Design review of a minibinder against a Rhodobacterales DUF4174 domain-containing protein

The binder covered a surface made of a helix and neighbouring loops on a DUF4174 domain-containing protein from Rhodobacterales. Both parts presented a mixture of charged and hydrophobic side chains to the 85-residue helical minibinder. All structures and binding changes described here were computed predictions, not experimental observations.

Target sequence: MQTLDDNDPQAVFVVILREFLVARDIEMIIRDFCSDARVVLARTLDDAMAALPSGKIRAAFIQMDAKAFSDSEFSQRVASDGGRTVLVGLDVDEAVPKGWATLRFPFVEQDVSALLAKDATPGPDQGTEAG

Starting binder sequence: SESEEEDLKIMEEFMRSLVNLLMKLLRVAKKRGAIEAYFKYRDRLLNRAVEELKKKYPDNPELVEKVVKKYREKLAEKEKEELSQ

At the start, the binder's first helix ran from target Leu21 to the loop residues Leu90, Asp91 and Phe105. Its second helix ran back from target Pro106 and Phe107 to the target helix around Arg24 and Asp25. This design served as the initial lead.

Step 1 made p.Arg32Phe in the first helix, where the arginine had formed a salt bridge with target Asp91 and hydrogen bonds to the backbone of Leu90 and Phe105. The mutation greatly weakened predicted binding and was dropped. The variant could not be placed reliably on the target. Phenylalanine has neither a charge nor a side-chain hydrogen-bond donor, so it probably removed a tie to both target loops.

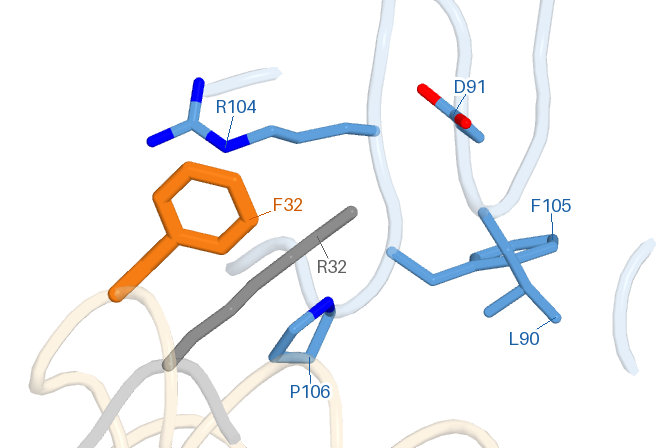
The binder's p.Arg32Phe, with the old side chain in gray and the new in orange, beside target Leu90, Asp91, Arg104, Phe105 and Pro106 in blue. Throughout, dashed lines are the polar contacts of just the one model drawn; the text counts only contacts that most of the models share.

Step 2 combined p.Lys24Glu in the first helix with p.Ala34Gln, p.Ala37Thr and p.Phe39Asn in the second. Both alanines had rested on target Pro106, while the lysine and phenylalanine had no consistent partner. With these mutations, the current lead was outperformed in the prediction, and all four were carried forward. Binder Glu24 lay against target Leu90, Thr37 reached target Phe107 as well as Pro106, Gln34 only grazed that proline, and Asn39 stayed unengaged. Binder Tyr41 also gained contact with the proline. Fuller coverage of this loop may have helped, but no single mutation could be credited.

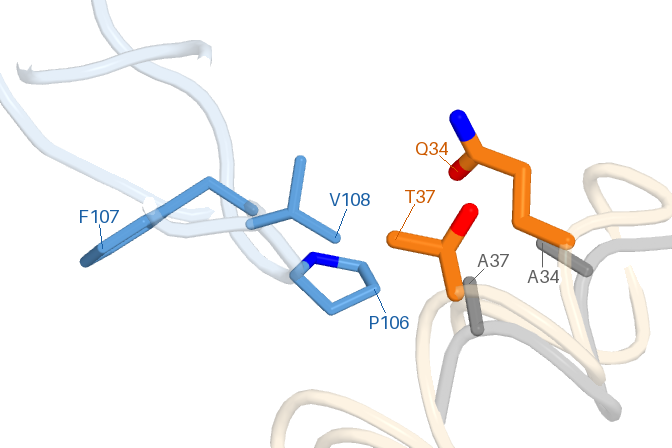
The binder's p.Ala37Thr and p.Ala34Gln with target Pro106, Phe107 and Val108.

Step 3 paired p.Ala29Glu with p.Lys40Ile. The first-helix alanine had touched target Pro106, and the second-helix lysine had touched target Val108. According to the prediction, the variant bound far worse than the current lead, and it was set aside. Binder Glu29 kept the proline contact and formed a salt bridge with target Arg104, whereas Ile40 made no lasting contact. Binder Arg32 now lay against target Arg104 and lost its backbone hydrogen bonds, and Thr37 lost target Phe107. The new salt bridge apparently did not make up for these losses.

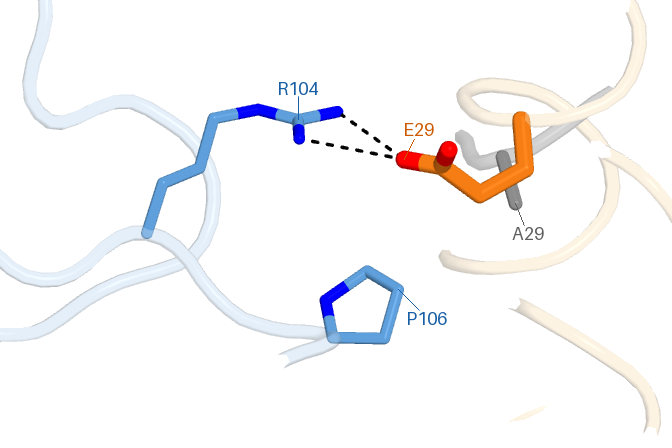
The binder's p.Ala29Glu with target Arg104 and Pro106.

Step 4 made p.Ser3Thr near the start of the first helix, where the serine had no regular contact with the target. The mutation had essentially no effect on predicted binding and was not kept. Threonine found no partner either, consistent with a position away from the interface.

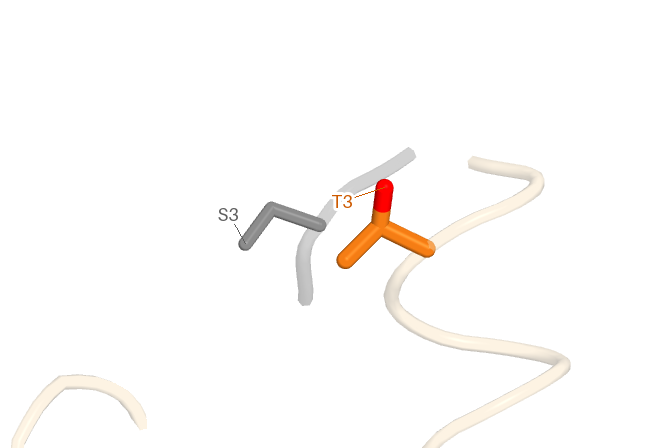
The binder's p.Ser3Thr, with no target residue near enough to be drawn.

Step 5 introduced p.Tyr41Glu and p.Arg48Glu in the second helix. The tyrosine had covered target Pro106 and Phe107, and the arginine had leaned on target Met28 while forming a salt bridge with Asp25. The current lead remained by far the better predicted binder. No dependable complex emerged for the variant. Putting one negative charge against a hydrophobic loop and another beside an aspartate was probably unfavorable at both sites.

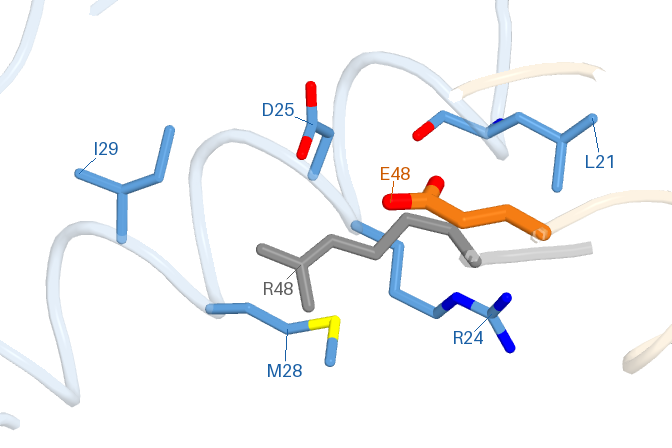
The binder's p.Arg48Glu with target Leu21, Arg24, Asp25, Met28 and Ile29.

Step 6 combined p.Glu24Gln, p.Val28Leu, p.Tyr41Ile and p.Ala49Val. Binder Glu24 and, faintly, Val28 had touched target Leu90, Tyr41 had lain on target Pro106 and Phe107, and Ala49 had brushed target Leu21. The variant was predicted to bind far worse than the current lead and was discarded. Its position on the target was uncertain. Losing the aromatic ring was a plausible cause, as was crowding from the larger side chains at binder positions 28 and 49.

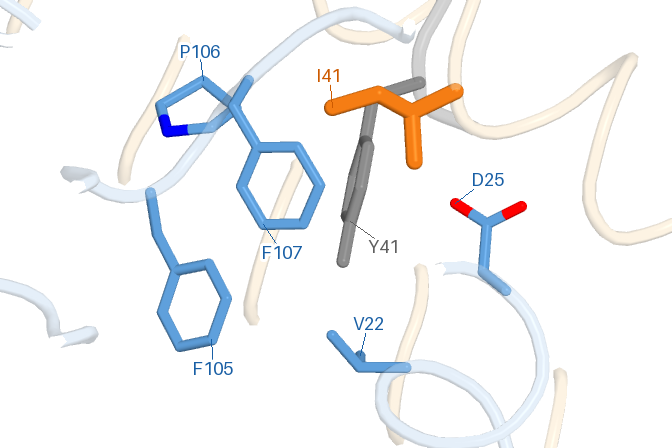
The binder's p.Tyr41Ile with target Val22, Asp25, Phe105, Pro106 and Phe107.

Step 7 made p.Arg44His in the second helix. The arginine had formed salt bridges with target Asp25 and Glu109 and rested against Ile29. The mutation sharply weakened modelled binding, so arginine stayed. Histidine touched and hydrogen-bonded to target Asp25 but formed neither salt bridge, and binder Leu45 and Arg48 lost their packing against that aspartate. Shorter and mostly uncharged, histidine seemed unable to span the acidic residues as arginine had.

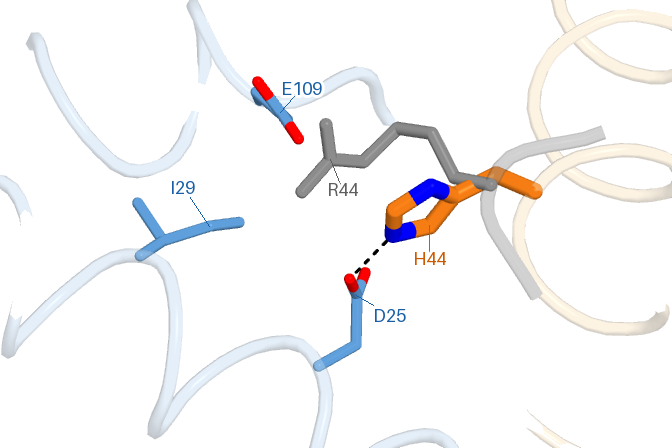
The binder's p.Arg44His with target Asp25, Ile29 and Glu109.

Step 8 brought together p.Ser17Asn, p.Arg32Met, p.Leu45Asn and p.Glu52Asp. In the first helix, the serine had skimmed target Glu19, and the arginine had held target Asp91 and the loop backbones. In the second, the leucine had sat on target Leu21, Val22 and Asp25, and the glutamate had touched target Phe20 and Leu21 while pairing with Arg24. The current lead was computed to be much the better binder and was retained. The variant had no convincing bound arrangement. Given step 1, losing binder Arg32 may have been enough, although the other mutations could have contributed.

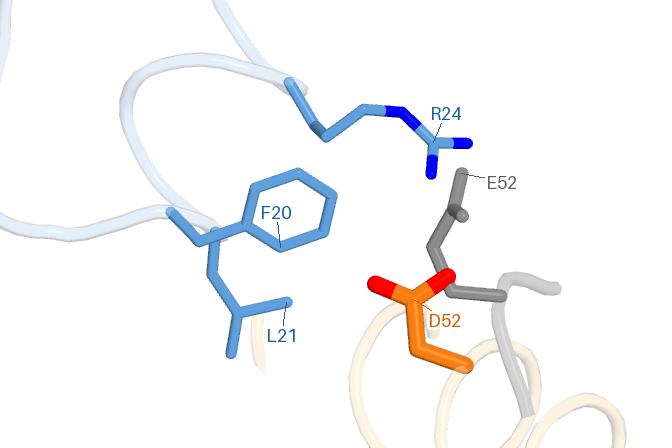
The binder's p.Glu52Asp with target Phe20, Leu21 and Arg24.

Step 9 made p.Arg48Lys alone, replacing the arginine that paired with target Asp25 and lay against Met28. In the prediction, this variant bound far worse than the current lead, and it was dropped. No trustworthy placement was found. Because lysine preserved the positive charge, the site probably depended on arginine's longer reach or its flat, hydrogen-bonding guanidinium group.

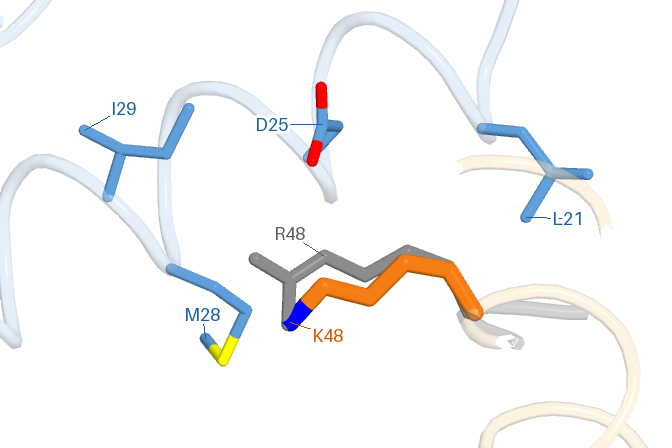
The binder's p.Arg48Lys with target Leu21, Asp25, Met28 and Ile29.

Step 10 joined p.Leu18Phe, p.Leu21Val and p.Val28Gln in the first helix with p.Arg48Lys. Binder Leu18 had touched target Leu21, the binder's own Leu21 had met target Glu19, Val28 had grazed target Leu90, and Arg48 had engaged target Asp25 and Met28. The set greatly weakened predicted binding and was not adopted. Its contacts could not be assigned with confidence. Since the lysine alone had caused a large loss, little could be learned about the other three mutations.

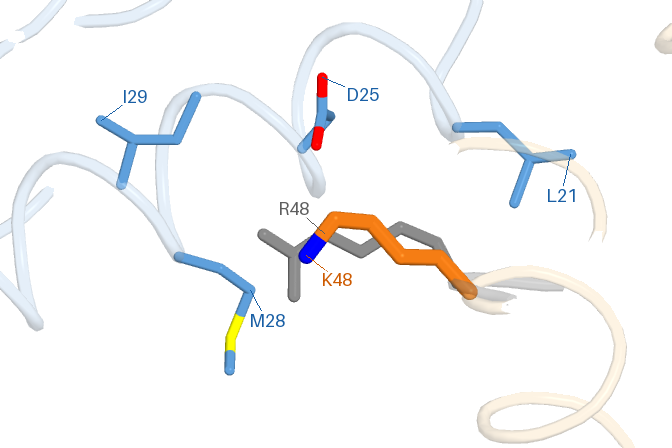
The binder's p.Arg48Lys beside target Leu21, Asp25, Met28 and Ile29.

Step 11 made p.Leu21His, changing the first-helix leucine that rested on target Glu19. The current lead was surpassed in predicted binding, and the variant took its place. Histidine settled against target Val22 and Phe105, while binder Ser17 gained a hydrogen bond to target Glu19 and binder Leu25 reached target Pro106. A flat, polar ring may have suited this boundary between acidic and hydrophobic surface better than leucine did.

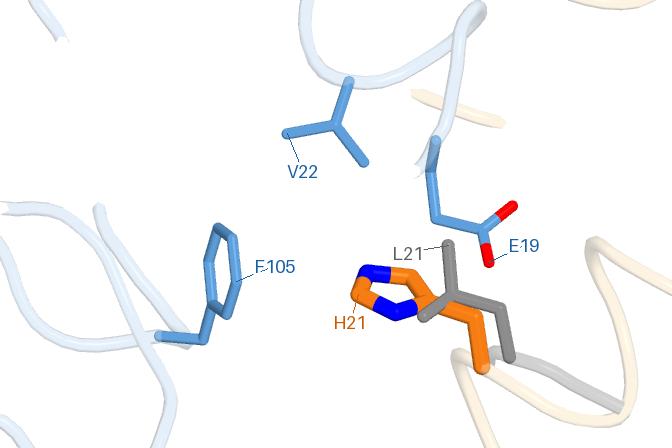
The binder's p.Leu21His with target Glu19, Val22 and Phe105.

Step 12 paired p.Leu25Gln with p.Arg44Tyr. The leucine had nestled among target Leu90, Phe105 and Pro106. In this lead, the arginine had paired with target Asp25, touched Glu109 and hydrogen-bonded to the Phe107 backbone. The variant was expected to bind far worse than the current lead and was rejected. It gave no reliable complex. A polar amide in a hydrophobic patch and the loss of a salt bridge were both likely costs, the latter in line with step 7.

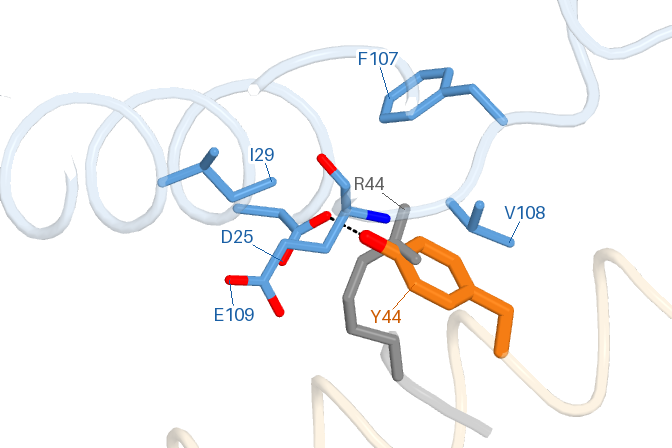
The binder's p.Arg44Tyr with target Asp25, Ile29, Phe107, Val108 and Glu109.

Step 13 combined p.Ala29Glu, p.Tyr41Phe, p.Leu45Phe and p.Arg48Asn. The alanine had touched target Pro106, and the tyrosine had covered target Phe105 through Phe107. The leucine and arginine had both met target Leu21 and Asp25, with the arginine supplying a salt bridge and reaching Met28. Together the mutations severely weakened computed binding, and none was kept. The bound geometry remained unresolved. Earlier steps cast suspicion on the changes at binder positions 48 and 29, so neither phenylalanine could be judged separately.

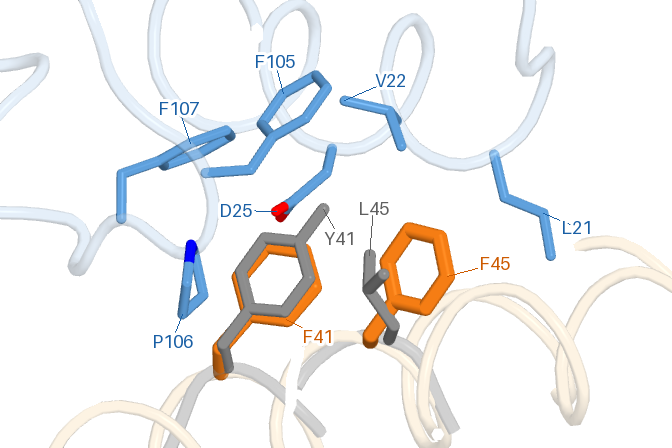
The binder's p.Tyr41Phe and p.Leu45Phe with target Leu21, Val22, Asp25, Phe105, Pro106 and Phe107.

Step 14 made p.Leu25Val and p.Arg27Lys in the first helix. The leucine had contacted target Leu90, Phe105 and Pro106, while the arginine had no stable partner on the target. The current lead was outperformed by a wide predicted margin, and both mutations were carried forward. Valine touched the same target residues, and lysine remained unengaged, so the contacts did not explain the gain. The smaller hydrophobic side chain may simply have fitted the space more easily.

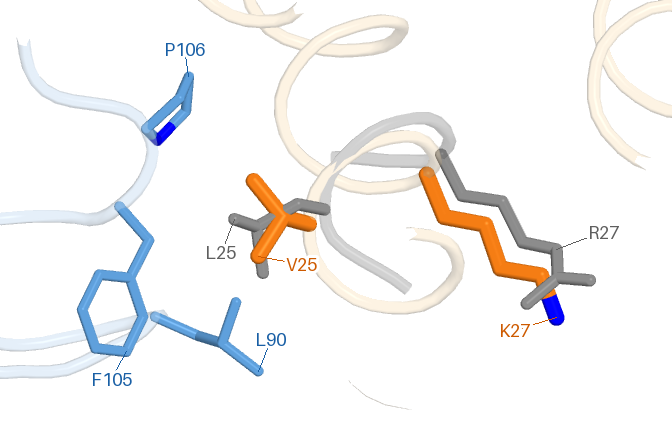
The binder's p.Leu25Val and p.Arg27Lys with target Leu90, Phe105 and Pro106.

Step 15 paired p.Phe14Met with p.Glu62Ala. The first-helix phenylalanine had lain on target Leu21, and the third-helix glutamate had no persistent target contact. According to the prediction, the variant bound about as well as the current lead, which stayed in place. Methionine touched target Phe20 and Leu21, binder Arg48 lost its contact with that leucine, and the alanine found no partner. This edge of the interface appeared to tolerate another large hydrophobic residue.

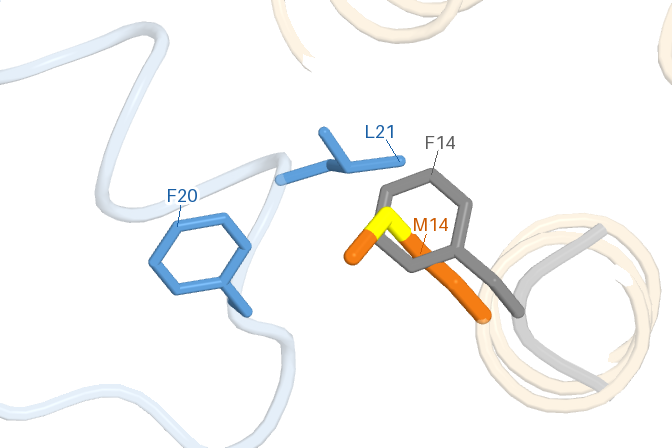
The binder's p.Phe14Met with target Phe20 and Leu21.

Step 16 made p.Lys27Arg, restoring the original residue where lysine had made no sustained target contact. The mutation left predicted binding about the same, and lysine was kept. Arginine did not engage the target either. Since this variant retained binder Val25, it pointed to p.Leu25Val as the source of the large gain in step 14.

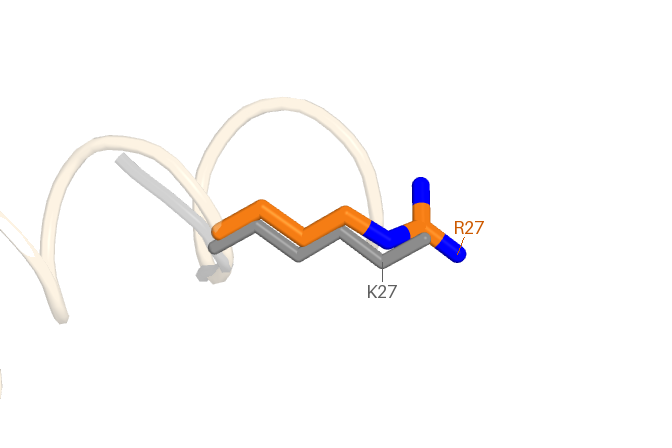
The binder's p.Lys27Arg, with no target residue close enough to be shown.

The best design overall came from step 14 and carried p.Leu21His, p.Lys24Glu, p.Leu25Val, p.Arg27Lys, p.Ala34Gln, p.Ala37Thr and p.Phe39Asn. It was predicted to bind far better than the starting design, and its interface was modelled with confidence.

Final binder sequence: SESEEEDLKIMEEFMRSLVNHLMEVLKVAKKRGQIETYNKYRDRLLNRAVEELKKKYPDNPELVEKVVKKYREKLAEKEKEELSQ

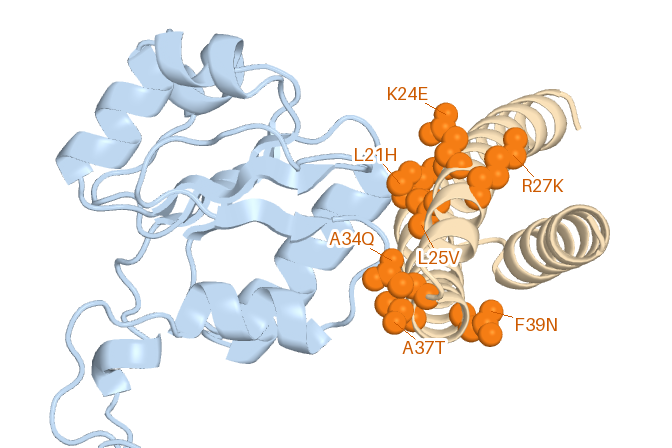
The whole final complex, with the target in pale blue, the binder in pale orange and the side chains that differ from the start as orange spheres.

The predictions favored arginine at binder positions 32, 44 and 48. The first tied target Asp91 to the backbone of Leu90 and Phe105, and the other two converged on target Asp25. On the hydrophobic surface, they favored a compact valine at binder position 25 against target Leu90, Phe105 and Pro106, and histidine at binder position 21 between target Glu19, Val22 and Phe105. Support for binder Tyr41 and Thr37 over the target's Pro106 loop, Glu24 near target Leu90, Leu45 on the target helix and Glu52 opposite target Arg24 came only from combined mutations. Binder position 14 accepted phenylalanine or methionine, and the changes tried at positions 3, 27 and 62 mattered little. The predictions disfavored every tested replacement of the three arginines, even lysine at position 48. Less conclusively, they also argued against glutamate at binder position 29 or 41 and glutamine at position 25, all facing the target's hydrophobic loop.